# Side-chain changes in a nanobody against a Dps protein

The target was a DNA starvation/stationary phase protection protein (Dps) from Mycoplasmatota. The site was a mostly helical surface, mixing hydrophobic, polar and charged side chains and bordered by loops.

Target sequence: MNQTIEALNRQVADFGVLYVKLHNYHWLVNGPQFYQLHMLFEKLYDETAERLDEIAERILQIGGVPLASLKEFLARTALLEARGNETPIEMINQTIYDFTTVNEGVRASLKTAQAEGDENTVDLLIGISRSLEKHLWMLGALEK

Starting nanobody (VHH), 112 residues: EVQLVESGGGLVQAGGSLRLSCVASGITSGELAMAWYRQPPGNERDWVATIIAGIILYADSVKGRFTVSRDNAKNTLYLQMNSLEPEDTATYYCWDIRTDIWGQGTLVTVSS

In silico complex, binder last:
């Protein structure tokens, strides 16, 4: 059994749910920071879709089968879905928490891939983690 | 089930200090990811401070006067409020970001 495949599928579920959640925020955000946040959430869900695709295809490349339904995503994700009535600051706080949670999962999967000698998966996950950390830094700066 | 109980509110004169606590009961794993909000009388609820992992954020109106901290072993979030002003008068709520659960609030009244 390839533990790397199981680990990566947890990220598939997280990125799948995050994609929809960031769309909710993109659509519903309002207030004085509307343009900034509207564009930010769009940039983030575009990157989320790209990461989802990269991880799912990596699973296929190493002989696995990616999760590919909303029911499967919801069953495996560590994330809560959007409520639908978050204020802009709540959206930002939830995004910070979600990116932190996803990055913890990515780094755990990185360790699993290292232990199994899968250097190409390690390289992919390092890049994803670096991107999440950059966004966390930018989101934290947004509240200052 | 997760429940949040705020405490430490009360009446204080301007320039004074209070320390609020929020105790999370029930099953919570990992580090606390929580925020303080406040609702002034007759107004909407305002964000005060957030602590998520290694990230600590403050609203502009409280920077330098308020400090958020946590004790993960006790599942407790703290808000140290110094140099209190009458504008700080509000019911203070804690919010557990991980579970999306709110506490019932604790009243802080700052008299001039």

Numbering runs sequentially along each chain and follows no antibody scheme. All the complexes were modelled and all the outcomes predicted from them; nothing was measured.

The site took in the target's helical residues from Ile89 to Glu104, along with Leu136, Gly140 and loop residues such as Leu80 and Arg83. In the starting model, binder Ala33, Ile52, Ile97 and Arg98 gathered around target Tyr97. A script chose the changes, making each on the baseline, the best design up to that point.

## Ala33 to Leu and Arg98 to Met

Owing to Ala33 to Leu in CDR1 and Arg98 to Met in CDR3, the complex was predicted to weaken. Both original residues lay against target Tyr97, and the variant could not be placed reliably. Extra bulk at 33 or the loss of arginine at 98 could have been responsible. Neither change was kept.

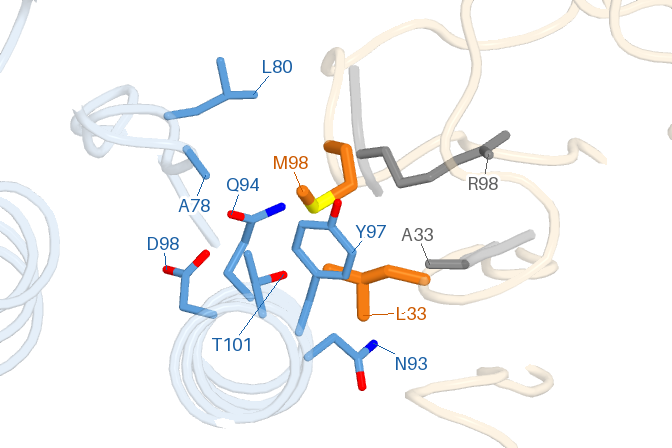
Ala33 to Leu and Arg98 to Met laid onto the earlier pose near target Leu80 and Tyr97, with old side chains gray, new ones orange and target residues blue. Each close-up shows one of several predicted models, with close polar atoms joined by dashes; the text counts only contacts that most of the models share.

## Trp95 to Tyr

The predicted effect of Trp95 to Tyr in CDR3 was favorable. The tryptophan had rested on target Glu90 and Gln94, whereas the tyrosine only grazed target Arg83. Binder Ile55 gained contact with target Ile96, and binder Ile97 lost its backbone hydrogen bond to target Gln94. The smaller ring may have let the nanobody settle differently, though the local contacts alone do not explain the gain. Tyr95 entered the baseline.

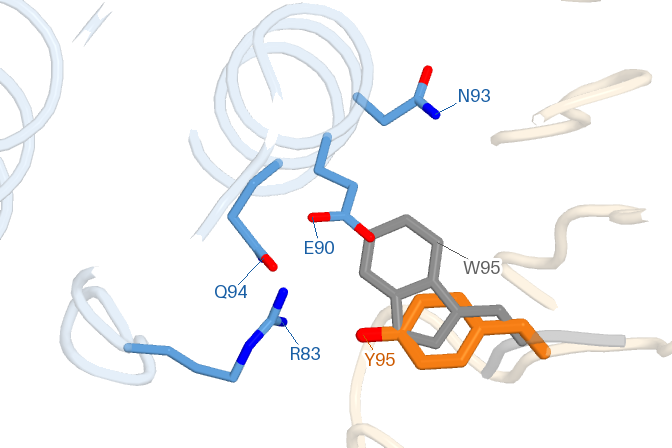
Trp95 to Tyr, with target Arg83, Glu90 and Gln94.

## Ala33 to Asp

Predicted affinity after Ala33 to Asp was sharply reduced. The alanine methyl had touched target Tyr97, and no dependable pose emerged with aspartate. Burying a carboxylate against that ring would probably cost hydration with little in return. Ala33 stayed.

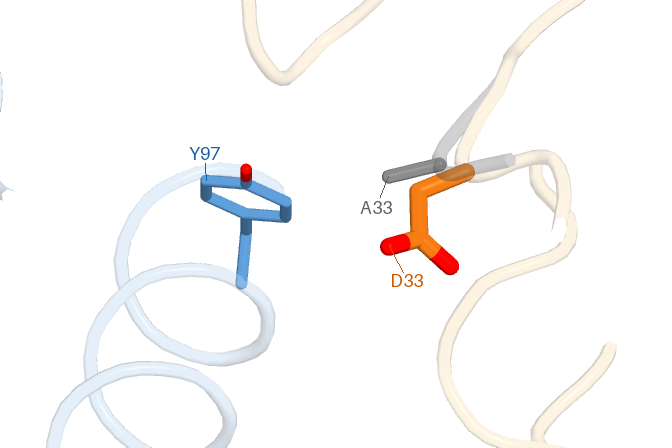
Ala33 to Asp beside target Tyr97.

## Ile52 to Val

The Ile52 to Val variant showed far poorer predicted binding and was dropped. This CDR2 isoleucine sat against target Asn93, Ile96 and Tyr97, and with valine the binding mode became uncertain. The two differ by a single carbon, which suggests a closely fitted contact.

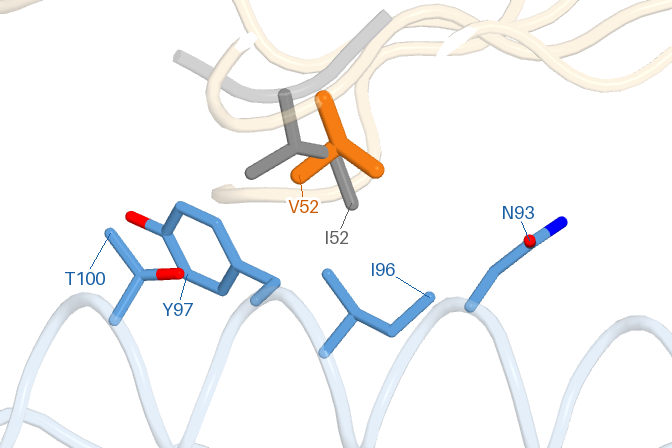
Ile52 to Val, with target Asn93, Ile96 and Tyr97.

## Arg98 to Tyr

Computed affinity following Arg98 to Tyr turned out much lower, so the arginine remained. It had lain against target Tyr97, while the variant found no convincing pose. A flexible chain ending in a cation may suit that aromatic neighbor better than a second rigid ring does.

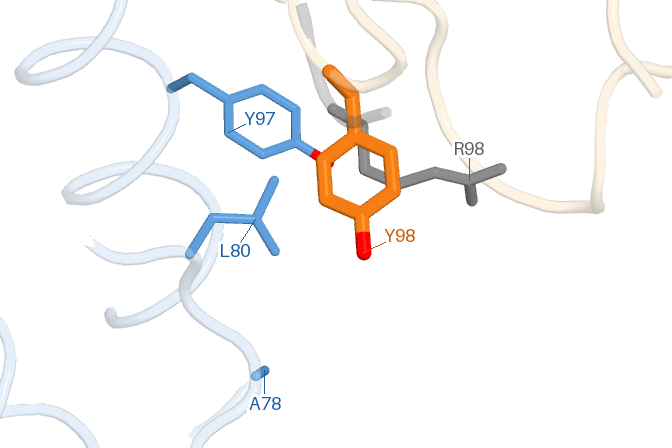
Arg98 to Tyr, with target Ala78, Leu80 and Tyr97.

## Ala33 to Phe and Arg98 to Trp

With Ala33 to Phe and Arg98 to Trp on the binder, predicted binding fell far below the baseline. Two contacts with target Tyr97 gave way to an ill-defined complex. The large rings may have crowded the tyrosine, but their effects could not be separated, and both were discarded.

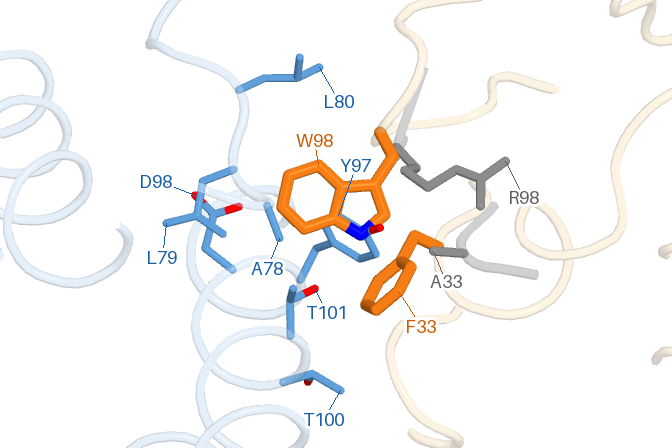
Ala33 to Phe and Arg98 to Trp laid onto the earlier pose, near target Leu80 and Tyr97.

## Ile52 to Tyr

Changing Ile52 to Tyr greatly weakened the predicted complex. No reliable arrangement replaced the isoleucine's fit against target Asn93, Ile96 and Tyr97. A phenol ring was plausibly the wrong size and shape for that space, and the baseline stood.

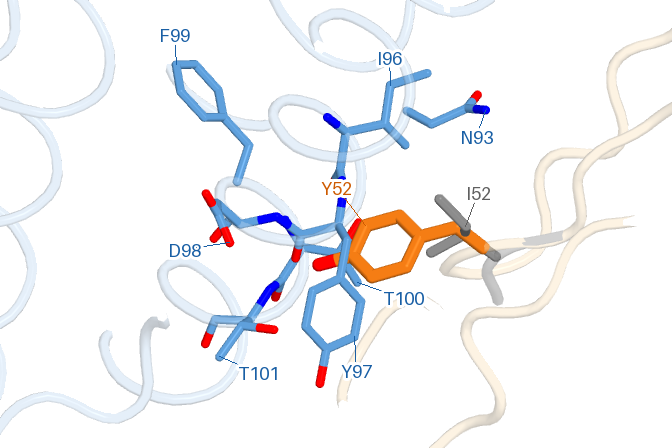
Ile52 to Tyr superposed on the earlier pose, with target Asn93, Ile96, Tyr97 and Thr100.

## Ile97 to Arg

The computed effect of Ile97 to Arg in CDR3 was strongly unfavorable. The isoleucine had covered target Asn93 and Tyr97, and the variant had no well-defined placement. A long, charged side chain was probably hard to accommodate where a compact hydrophobic one had been. Isoleucine was retained.

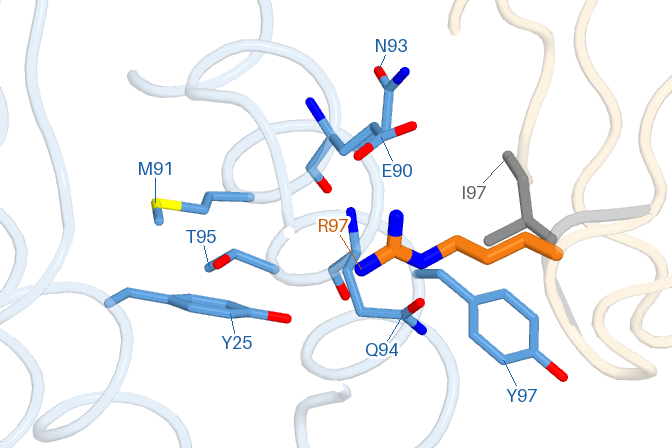
Ile97 to Arg laid onto the earlier pose, with target Glu90, Asn93, Gln94 and Tyr97.

## Ile52 to Gly

After Ile52 to Gly, expected affinity for the target was greatly reduced. Glycine removed the whole side chain that had met target Asn93, Ile96 and Tyr97, and the pose was left uncertain. Lost packing and a looser backbone may both have contributed. The change was set aside.

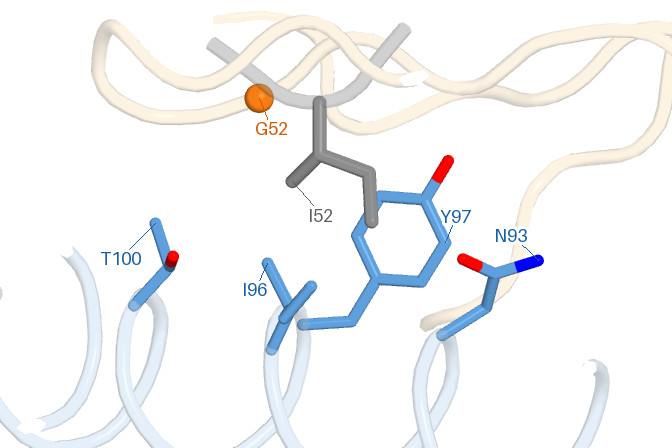
Ile52 to Gly, with target Asn93, Ile96 and Tyr97.

## Ile55 to Pro and Arg98 to Trp

The variant carrying Ile55 to Pro and Arg98 to Trp showed much poorer modelled binding. In the baseline, binder Ile55 touched target Ile96 and Leu136, and binder Arg98 touched target Tyr97; the variant gave no trustworthy pose. Proline could have distorted CDR2, or tryptophan could have fitted badly beside the tyrosine. Neither went forward.

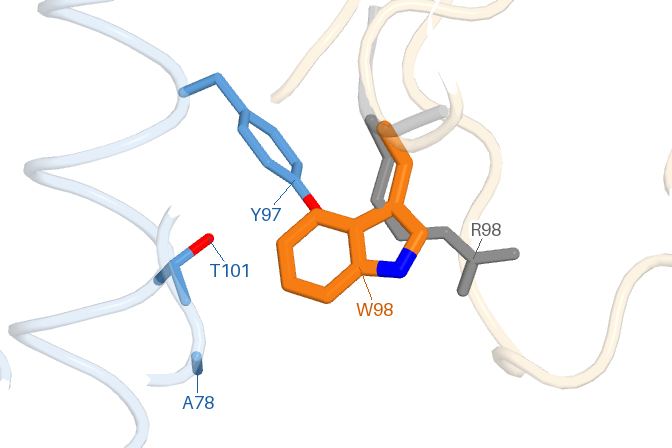
Arg98 to Trp laid onto the earlier pose, with target Ala78, Tyr97 and Thr101.

## Asp100 to Gln

Predicted affinity following Asp100 to Gln in CDR3 turned out much higher. The aspartate had formed a salt bridge with target Arg83, whereas the glutamine lay against both Leu80 and Arg83 of that loop. The backbone hydrogen bond from binder Ile97 to target Gln94 also returned.

A surface salt bridge often yields little net energy, because both partners must shed water. The longer, neutral side chain may have fitted the loop at a lower cost. Gln100 joined Tyr95 in the baseline.

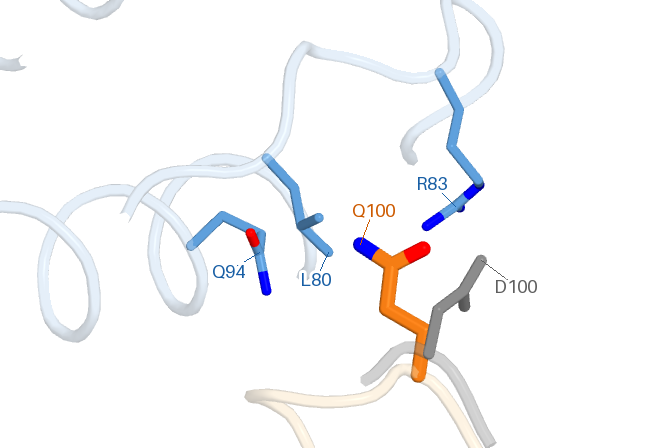
Asp100 to Gln, with target Leu80, Arg83 and Gln94.

## Tyr58 to Asn

Tyr58 to Asn on the binder left predicted binding about level with the baseline. Neither residue at this CDR2 position made a persistent contact with the target, which probably explains the indifference. Tyr58 was kept.

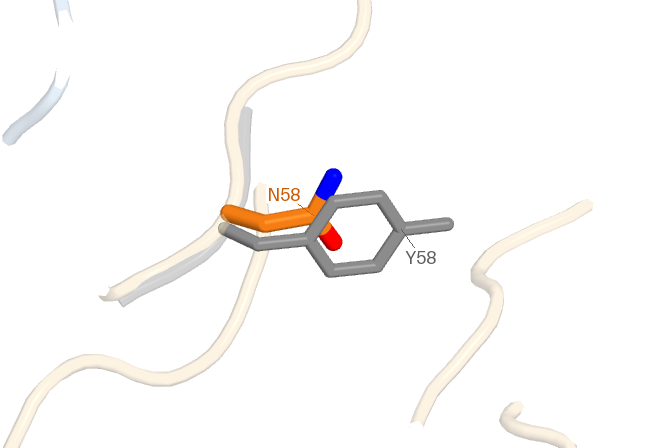
Tyr58 to Asn, with no target residue near enough to draw.

## Ile55 to Leu

Owing to Ile55 to Leu, the modelled complex weakened considerably. The isoleucine had spanned target Ile96 and Leu136, but leucine merely brushed target Gly140, with which binder Leu57 lost contact. New contacts appeared from binder Tyr37 to target Glu90 and from binder Ile97 to target Gln94, plus a hydrogen bond from binder Gln100 to target Lys21. These apparently could not make up for the lost CDR2 packing, and Ile55 stayed.

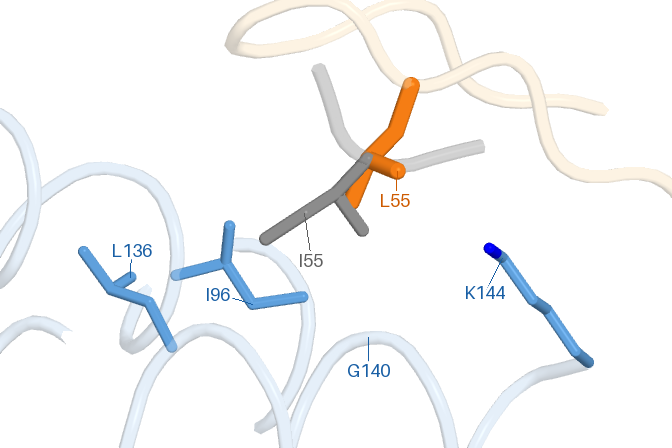
Ile55 to Leu, with target Ile96, Leu136 and Gly140.

## Ile52 to Leu

The effect of Ile52 to Leu on predicted binding was highly unfavorable, and it was not adopted. Leucine matches isoleucine in volume, yet the fit against target Asn93, Ile96 and Tyr97 gave way to an unsettled pose. Together with valine, tyrosine and glycine, this suggested that both size and branching mattered here.

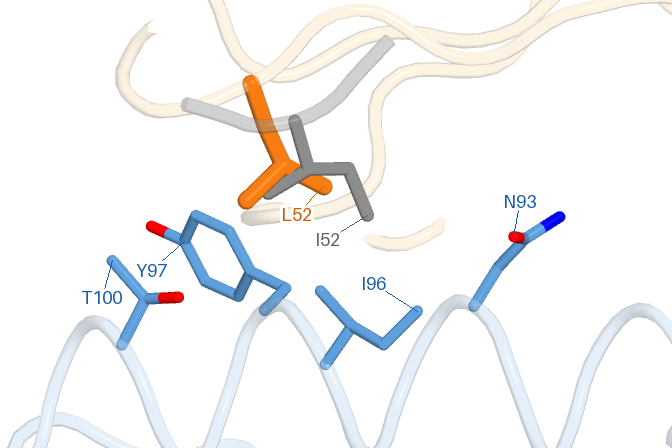
Ile52 to Leu, with target Asn93, Ile96 and Tyr97.

## Ala33 to Ser and Tyr95 to Trp

Computed affinity after Ala33 to Ser and Tyr95 to Trp was much reduced. Serine kept the contact with target Tyr97, while tryptophan exchanged a glancing touch on target Arg83 for packing against target Glu90. Binder Gln100 gained a hydrogen bond to target Glu86, but binder Ile55 came away from target Ile96. That contact had first appeared when tryptophan left position 95, hinting that the large ring shifted the nanobody, although serine's share was unknown. The pair was dropped.

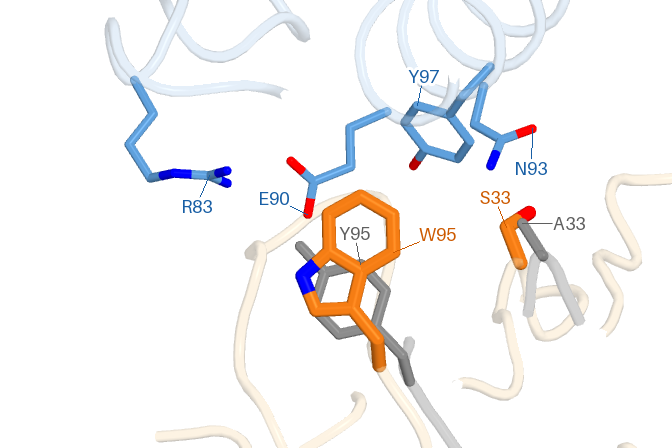
Ala33 to Ser and Tyr95 to Trp, with target Arg83, Glu90 and Tyr97.

## Leu57 to Arg

The Leu57 to Arg variant in CDR2 showed far poorer predicted binding. Arginine preserved the contact with target Gly140 and added a hydrogen bond to target Asn93. Binder Tyr37 also bonded to that asparagine and met target Glu90, and binder Tyr95 bonded to target Arg83. However, binder Ile52 lost target Asn93, and binder Ile55 lost target Ile96. The added hydrogen bonds seemed to be worth less than that packing, and Leu57 remained.

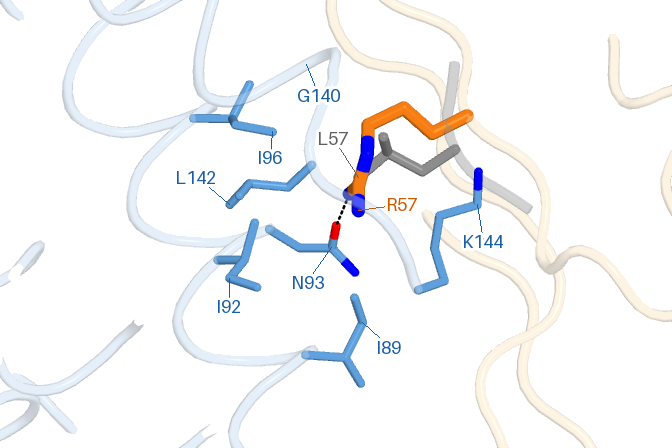
Leu57 to Arg, with target Asn93, Ile96 and Gly140.

## Ala33 to Ser and Tyr95 to Lys

Following Ala33 to Ser and Tyr95 to Lys, predicted affinity turned out higher. Serine, like alanine, sat against target Tyr97. Where tyrosine had only skimmed target Arg83, lysine formed a salt bridge with target Glu90. Binder Tyr37 and Gln100 gained hydrogen bonds to target Glu90 and Glu86, respectively, and binder Arg98 reached target Leu80.

The earlier Ser33 variant differed only in having tryptophan at 95, so lysine was the favored residue of the two, plausibly because it complemented the glutamate without disturbing CDR2. Serine was never tested alone. Both changes entered the baseline.

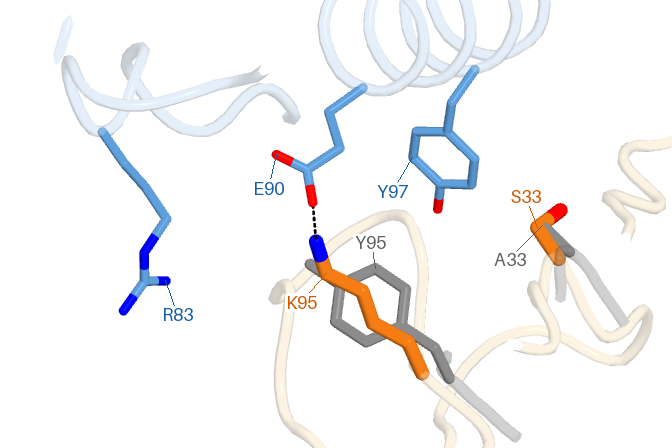
Ala33 to Ser and Tyr95 to Lys, with target Arg83, Glu90 and Tyr97.

## Ile97 to Leu

With Ile97 to Leu on the binder, computed binding dropped far below the baseline. Leucine kept the backbone hydrogen bond to target Gln94 and the contact with target Tyr97, but no longer met target Asn93. Binder Ile52 also lost that asparagine, binder Ile55 lost target Ile96, and binder Tyr37 lost its hydrogen bond to target Glu90. Moving one methyl branch seemed to unsettle the wider interface, and the change was rejected.

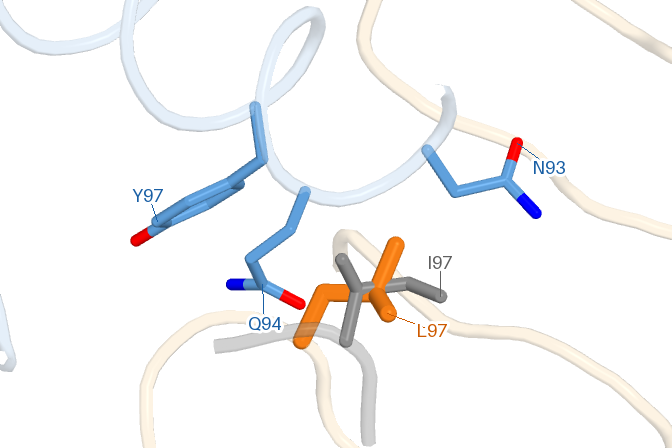
Ile97 to Leu, with target Asn93, Gln94 and Tyr97.

## The final design: Ala33 to Ser, Trp95 to Lys and Asp100 to Gln

The best design carried these three changes, with position 95 reached by way of tyrosine. It was predicted to bind far better than the starting nanobody, and its interface was modelled with confidence.

Final sequence: EVQLVESGGGLVQAGGSLRLSCVASGITSGELSMAWYRQPPGNERDWVATIIAGIILYADSVKGRFTVSRDNAKNTLYLQMNSLEPEDTATYYCKDIRTQIWGQGTLVTVSS

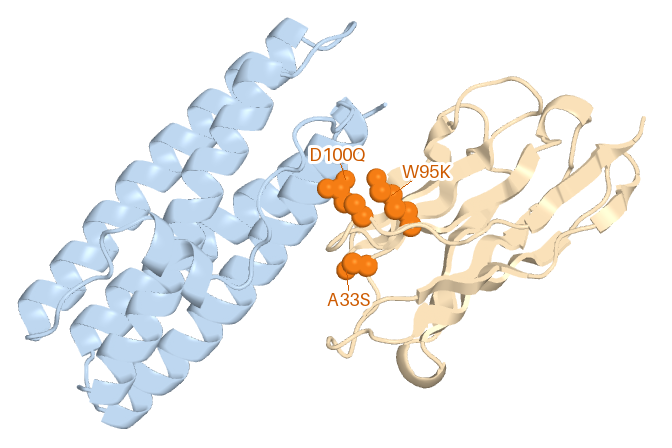
The whole final complex, with the target pale blue, the binder pale orange and the side chains that differ from the start as orange spheres.

## What this target wants from a binder

The predictions favored a closely fitted hydrophobic core, with binder isoleucines at 52, 55 and 97 covering target Asn93, Ile96, Tyr97 and Leu136. Even leucine fared much worse at all three. Beside target Tyr97, they favored a small residue at binder position 33, alanine or serine, and arginine at 98, which in the final model also hydrogen-bonded to the backbone of target Ala78. Binder Leu57 on target Gly140, Trp47 on target Ile89 and Thr50 on target Asn93 extended the surface, though the last two were never varied.

The gains came on the charged side of the site. There the models preferred binder Lys95, sharing target Glu90 with binder Tyr37, and a neutral binder Gln100 against target Arg83, Glu86 and Gln94. Binder Glu31 lay near target Glu104, a possible repulsion that went untested.

The predictions argued against reshaping the binder's core isoleucines, placing aspartate at 33 or arginine at 57, and putting aromatic rings at 98 or tryptophan at 95. Bulky residues at 33 were also suspect, although tried only in pairs. Extra hydrogen bonds did not rescue predicted binding in any variant that lost the packing of binder Ile55 on target Ile96.